# Design review: a minibinder against a Maribacter TonB-dependent receptor

The starting design is a helical minibinder of 89 residues. Its target is a TonB-dependent receptor from Maribacter, and the sequence here may be just one domain of it. All structures and binding effects below come from computation, not measurement.

Target: MKQLLFVFLFVVFYNVSAQSNGVLSGKVLDAEIYNEPLLMASLSLKGTPWKAQTNFNGNFEITEVTPGRYTLQISFLGYETVEVPVEIKDGERLDVLQSLKAKSLPTLPASVVSAKEDYATDSQISGFKK

Starting design: SLKRMFLYLFQLERIVNLIFPNHPDVREEFRERVEKAEEARDDKKKAIELAIDIFEFLLDAREENGINDEQFIEFLKVLKDKYKKKLNQ

Modelled complex:
């Protein structure tokens, strides 16, 4: 009788307390400059206090996330915001990789599109400006 | 390497166009300063000094124009600190 009672209490107590927070991590890239790391991009789980920013390597980490389904919002000034559905399971480390595209710019000079070729041509002609 | 510094300056051009839509003088001076930094790319120390001057110019320009975008301000401060440390190496 006593051993059965202790086993039931242990099993119930063990099952009730088994909840582990997760980690959401990953990298954010700049699609406009050859997927180089995007510094200081903002990440948030919508409707929650969980937020992060990317570092110089484009990396971020959000810790202590309770298990659940969230929408990860990734934003940066001048770039299209990306929303990624994520599910964090008990004790899970979930990694994401996202590339952000710049918002469409109205009417740009052709020089922005062919900057490398313009620099090469300007470099040969730059004697006029030196 | 200076390649990454110039990539940040290109990224900044897009941001500057959004932050200063009604200040073509600020946008033009930014482009002129970037051009000077590019012309000096064979002199690593001078190119870094010119880049730091660009970050300071933008910090001053947004303050003079009452622009308090926290992400923009922190982005400039983080880059300025990075390249000031690099200049002292």
């Amino acid at each position: 009788m006593k051993q059965l009672l202790f086993v039931f209490l242990f099993v119930v107590f063990y099952n009730v307390s088994a909840q582990s927070n997760g980690v959401l991590s990953g990298k954010v890239l700049d699609a406009e400059i050859y997927n180089e790391p995007l510094l200081m991009a903002s990440l948030s789980l919508k409707g929650t206090p969980w937020k992060a920013q990317t570092n110089f390597n484009g990396n971020f980490e959000i810790t202590e996330v309770t298990p659940g389904r969230y929408t990860l919002q990734i934003s940066f000034l001048g770039y299209e915001t990306v929303e990624v559905p994520v599910e964090i399971k008990d004790g899970e480390r979930l990694d994401v990789l996202q590339s952000l595209k710049a918002k469409s710019l109205p009417t740009l000079p052709a020089s922005v599109v062919s900057a490398k070729e313009d620099y090469a041509t300007d470099s040969q002609i730059s004697g006029f400006k030196k | 390497s200076l390649k990454r510094m110039f990539l940040y300056l290109f990224q900044l051009e897009r941001i500057v166009n959004l932050i200063f839509p009604n200040h073509p003088d600020v946008r033009e001076e930014f482009r002129e300063r970037v051009e000077k930094a590019e012309e000096a790319r064979d002199d690593k120390k001078k190119a870094i000094e010119l880049a730091i001057d660009i970050f300071e110019f933008l910090l001053d320009a947004r303050e003079e124009n009452g622009i308090n975008d926290e992400q923009f301000i922190e982005f400039l401060k983080v880059l300025k600190d990075k390249y000031k440390k690099k200049l002292n190496q």

The binder sits mainly on helices 1 and 4. Along helix 1, L7 meets target I33 and E36, Y8 meets target L39 and F56, and Q11 and R14 hydrogen-bond to target D30 and Y79 respectively. Binder I15, L18 and I19 cover the target loop from F76 to G78. Along helix 4, Q71, E74, F75 and V78 surround target M40, while K82 rests on target F56.

Each round applies a few swaps to the template, the best design so far. Swaps always name binder residues.

## Helix 2 and the faces of helices 1 and 4

Round 1. With E35K/E38L/E74D, predicted affinity stays about the same. Binder position 35 has no lasting contact either way. Position 38 trades target Y119 for A115, and the shorter D74 only grazes target M40. Helix 1 gains packing on target A115 and Y119, but its R14 nears the like charge of target K116. Gains and losses may cancel, and the template stands.

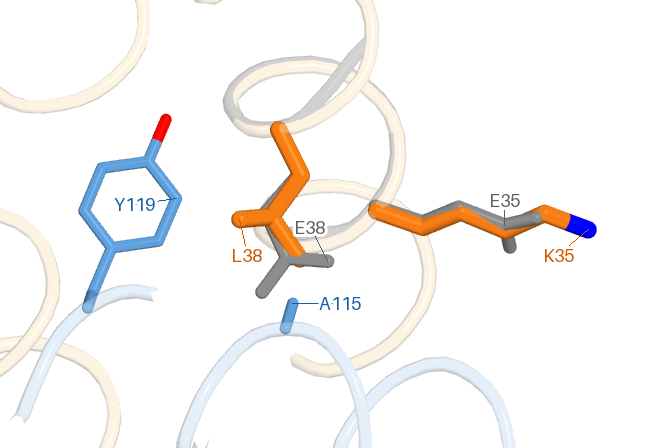
E38L and E35K with target A115 and Y119, the old binder overlaid on the new pose; old side chains are gray, new ones orange and target residues blue. Here and below, any dashes link polar atoms that lie close in one sampled model; the description keeps to bonds found in a majority of the models.

Round 2. Once L7K/Q71I/V78M is made, the binder is expected to grip about as tightly as the template. In a shifted pose, K7 gives up target I33 but forms a salt bridge with E36, and the longer M78 adds target L39. Binder I71 cannot make glutamine's hydrogen bonds to target S42 and the M40 backbone. The trade looks even, and nothing is kept.

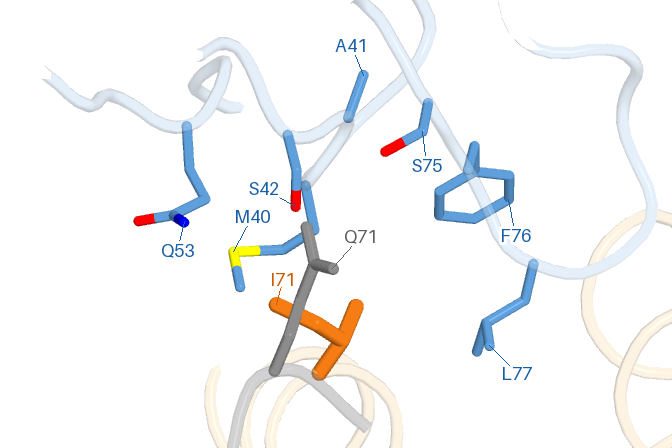
Q71I beside target M40, S42, Q53 and F76.

Round 3. Predicted binding for Y8E/Q11I is far weaker than for the template, and the variant cannot be placed reliably. Glutamate puts a charge where a ring lay on target L39 and F56, and isoleucine cannot hydrogen-bond to target D30. Either could be costly.

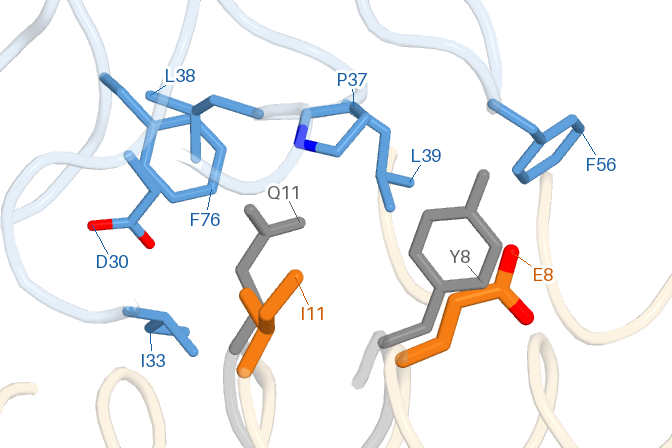
Q11I and Y8E with target D30, L39 and F56.

Round 4. With Q71S/L79W, computed affinity falls sharply, and no dependable pose emerges. Serine may be too short for the bonds to target M40 and S42. Tryptophan adds bulk where leucine only brushes target L39 and F56, perhaps crowding the binder itself.

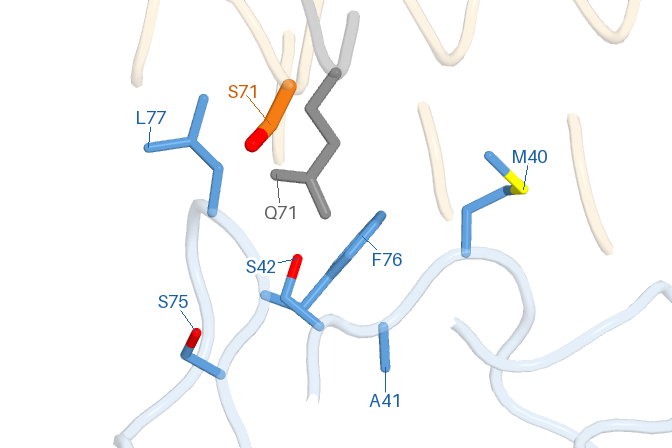
Q71S near target M40, S42 and F76.

Round 5. Once R4E/Q71E/K82I is made, the modelled grip is far looser and the pose uncertain. Binder E4 brings a like charge toward target E36, E71 lacks glutamine's hydrogen-bond donor, and I82 replaces the long chain lying on target F56. Their effects cannot be separated.

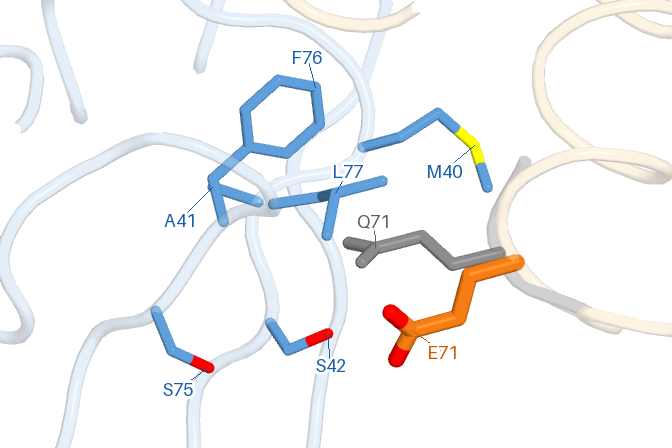
Q71E overlaid on the earlier pose, with target M40, S42 and F76.

Round 6. Binding for E35N/L79M is predicted to be far weaker, with no settled placement. The contacts do not explain this, since binder E35 has no steady partner and L79 only skims target L39 and F56.

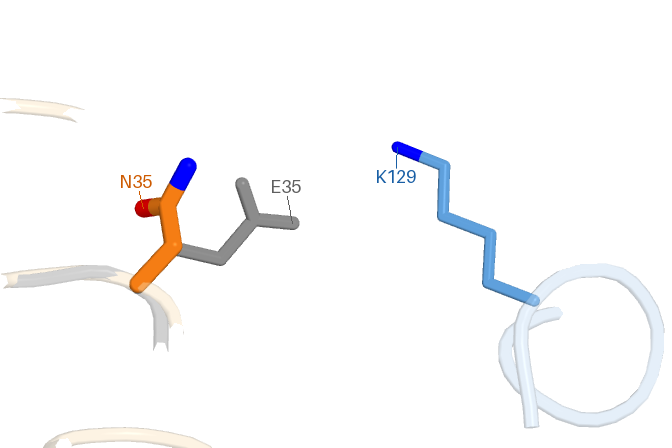
E35N overlaid on the earlier pose, with target K129.

## Around target F56 and the loop from F76 to Y79

Round 7. With Y8M/R14H, affinity is expected to decrease, and the pose is unresolved. Methionine removes the ring against target L39 and F56. Histidine probably lacks the reach that lets arginine lie along target E32, Y79 and A102 and hydrogen-bond to Y79.

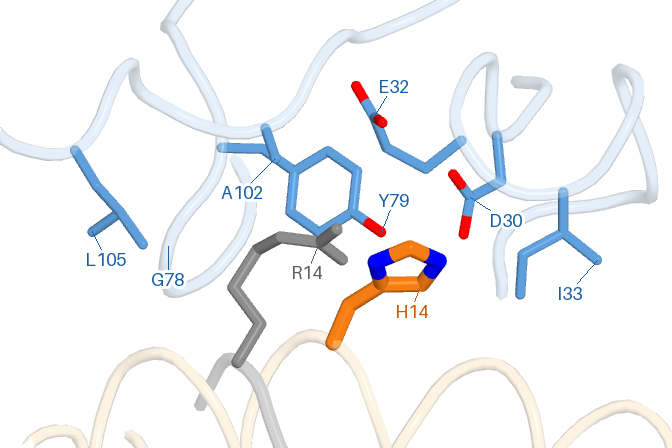
R14H among target E32, Y79 and A102.

Round 8. Once R4Q/R14V/L79K is made, the predicted hold is far looser, with no trustworthy pose. Valine cannot supply the hydrogen bond to target Y79, and lysine brings charge near the nonpolar target L39 and F56. Binder position 4 also loses its charge near target E36.

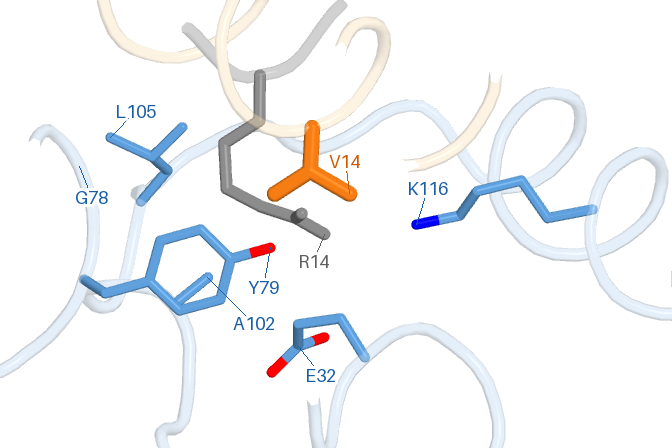
R14V with target E32, Y79, A102 and L105.

Round 9. Computed binding for R4W/L18M/V78A is far below the template's, and the placement is unclear. Alanine probably covers less of target M40 and F56 than valine does. The bulky W4 at the rim and the more flexible M18, replacing the leucine on target G78, may also contribute.

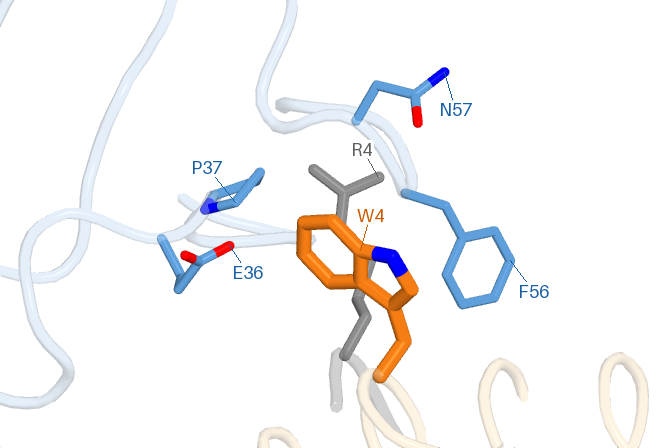
R4W beside target E36, P37, F56 and N57.

Round 10. With Q71M/K82V, predicted affinity drops steeply and no clear pose is found. Methionine gives up the amide that bonds to target M40 and S42, while valine may fall short of target F56. Round 2 tolerates losing those bonds, so their loss alone is a doubtful explanation.

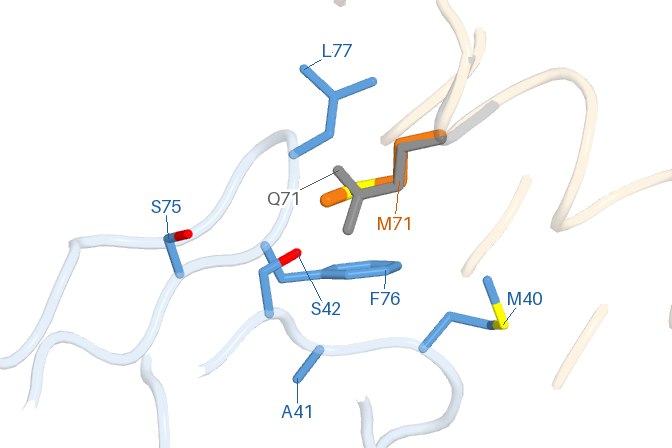
Q71M overlaid on the earlier pose, with target M40, S42 and F76.

Round 11. Once R4T/I15V is made, the binder is modelled to hold far more loosely, without a reliable pose. Valine trims a carbon from the side chain against target F76 and L77, and threonine removes a charge near target E36. Both also suit a helix less well. The starting design remains the template.

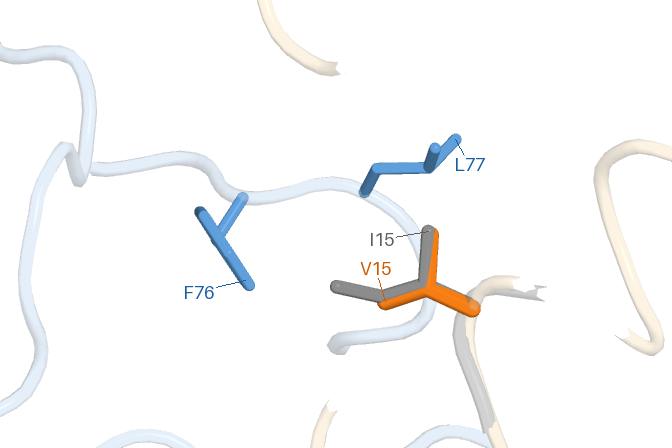
I15V overlaid on the earlier pose, with target F76 and L77.

## The target stretch from D30 to L38 and its neighbours

Round 12. Predicted binding for Q11R/K82H is stronger than for the template. Where glutamine makes a hydrogen bond to target D30, R11 forms a salt bridge and lays its long chain against target I33, L38 and F76. Binder H82 keeps the contact with target F56. The pose shifts, costing R14 its packing on target E32 and its bond to Y79, and L18 its contact with target G78. Arginine seems well matched to an acid surrounded by nonpolar residues, though neither swap is tested alone. Both enter the template.

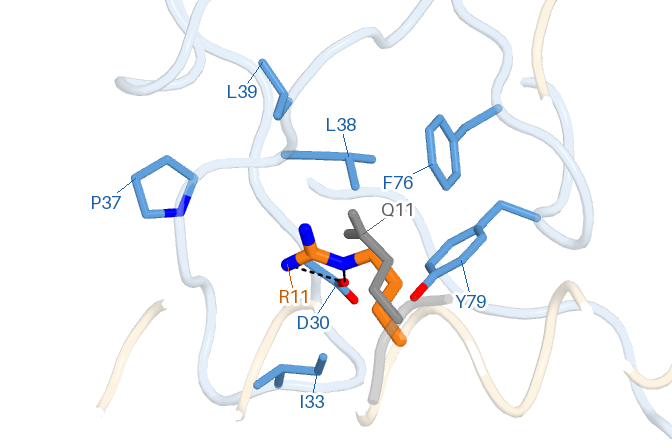
Q11R with target D30, I33, L38 and F76.

Round 13. With L7Y/E13A, affinity is expected to stay put. Binder Y7 keeps target I33 and E36, adds Y119 and hydrogen-bonds to D30. However, R11 loses its salt bridge to target D30 and its contact with I33, while gaining a bond to the L39 backbone. Binder A13 keeps target V112 but not P109, and Q71 loses its bond to the target M40 backbone. Tyrosine and arginine may be competing for the same acid, and the swaps are dropped.

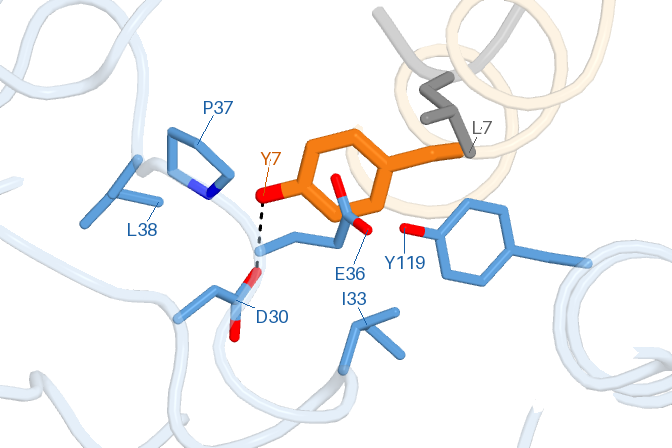
L7Y with target D30, I33, E36 and Y119.

Round 14. Once Y8F/R14F is made, the computed grip is looser than the template's. In a shifted pose, F8 retains target F56 but loses L39. Binder F14 keeps target A102 and trades L105 for G78 and Y79. The missing hydroxyl or the missing charge may outweigh that new packing.

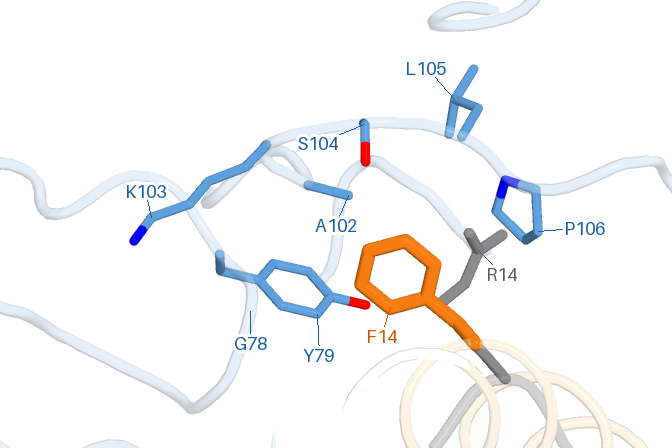
R14F near target G78, Y79, A102 and L105.

Round 15. Binding for K3L/L7F/F10K is predicted to be far stronger than for the template. Binder F7 keeps target I33 and E36 and adds Y34, plausibly a good partner for an aromatic ring. Unlike tyrosine, it has no hydroxyl to offer target D30. Binder K10 stays on target I33 but leaves V112, and position 3 has no steady contact before or after. As the pose shifts, R11 slips off target I33 and Q71 loses its bond to the target M40 backbone. The new ring is the most visible gain, but the credit belongs to the set, and all three swaps join the template.

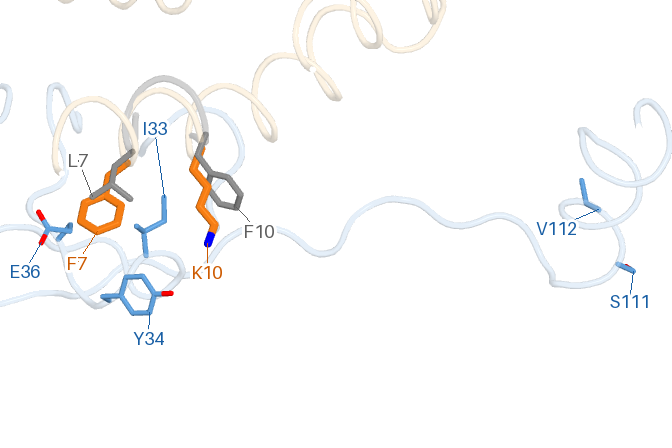
L7F and F10K with target I33, Y34, E36 and V112.

## The rim at target E36 and the patch around L77

Round 16. With R4V/L18A/L79I, modelled affinity falls a long way. In this template, R4 forms a salt bridge with target E36 and a hydrogen bond to the F56 backbone, and valine makes neither. Binder L18, by now back on target G78, loses that contact as alanine, and R14 leaves target A102. Position 79 stays marginal to the interface. Loosening both ends of helix 1 is a plausible cause.

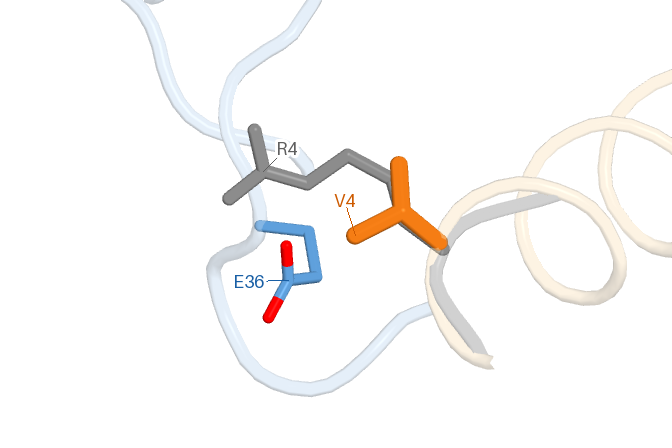
R4V with target E36, the old binder overlaid on the new pose.

Round 17. Once R4N/R14I is made, the binder is expected to hold more loosely than the template. Asparagine only grazes target E36, losing both polar links of R4. Binder I14 keeps target Y79 and A102 and adds E32, while binder L18 and D69 gain target L105 and L77 respectively. The extra packing apparently does not make up for the lost arginines.

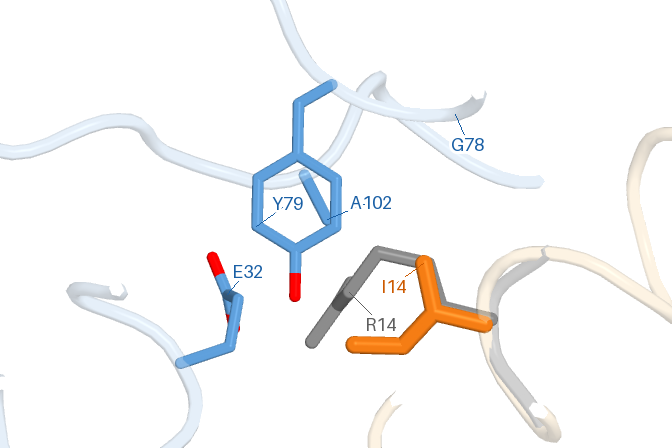
R14I with target E32, G78, Y79 and A102, the old binder overlaid on the new pose.

Round 18. Computed binding for D69Q/F75Y is stronger than for the template. In a binder loop, Q69 settles against target L77, which aspartate hardly reaches. A longer, neutral side chain probably suits that nonpolar neighbour. Binder Y75 keeps phenylalanine's contacts with target L39, M40 and F76, so they reveal no role for its hydroxyl. Both swaps are kept.

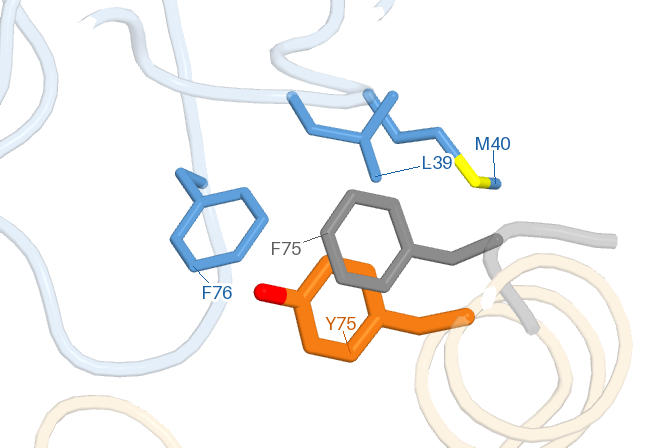
F75Y against target L39, M40 and F76.

## The interface as a whole

The best design carries K3L/L7F/F10K/Q11R/D69Q/F75Y/K82H, from rounds 12, 15 and 18. It is predicted to bind far more strongly than the start, and its interface is modelled with confidence.

Final design: SLLRMFFYLKRLERIVNLIFPNHPDVREEFRERVEKAEEARDDKKKAIELAIDIFEFLLDAREENGINQEQFIEYLKVLKDHYKKKLNQ

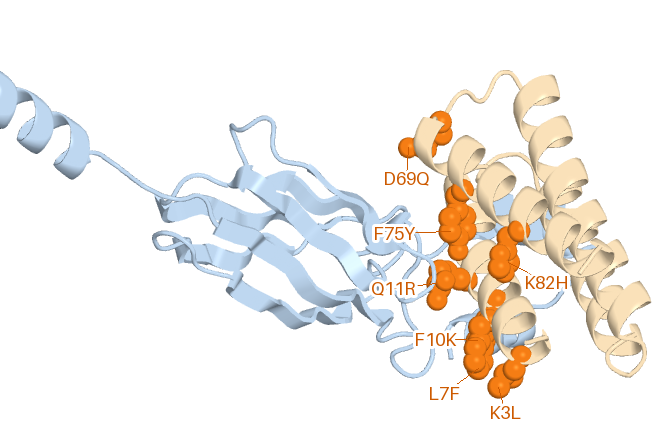
The final complex, with the target pale blue, the binder pale orange and side chains that differ from the start as orange spheres.

On helix 1, the predictions favor nonpolar packing combined with two salt bridges, from binder R11 to target D30 and from binder R4 to target E36. Between them, they favor phenylalanine at 7 against target I33 and Y34, and tyrosine at 8 against target L39 and F56. Further along, binder K10 lies on target I33 and R14 on target A102, while the aliphatic I15, L18 and I19 gather around target L77.

On helix 4, they favor an aromatic ring at 75 over target L39, M40 and F76, a nonpolar residue at least as large as valine at 78, and histidine at 82 on target F56. A neutral glutamine suits loop position 69. The original hydrogen bonds of binder Q71 are absent from the final interface, although serine, glutamate and methionine there each appear in variants predicted to be much weaker.

The predictions argue against shrinking binder positions 15, 18 and 78, placing acids at 4 or 8, and using valine or isoleucine at 82. Every variant that replaces binder R4, Y8, R14 or L79 is also predicted to lose affinity, even though L79 touches the target only lightly in those templates. These swaps all come in combinations, so no single one is shown to be responsible, but keeping those four residues is the course the predictions best support.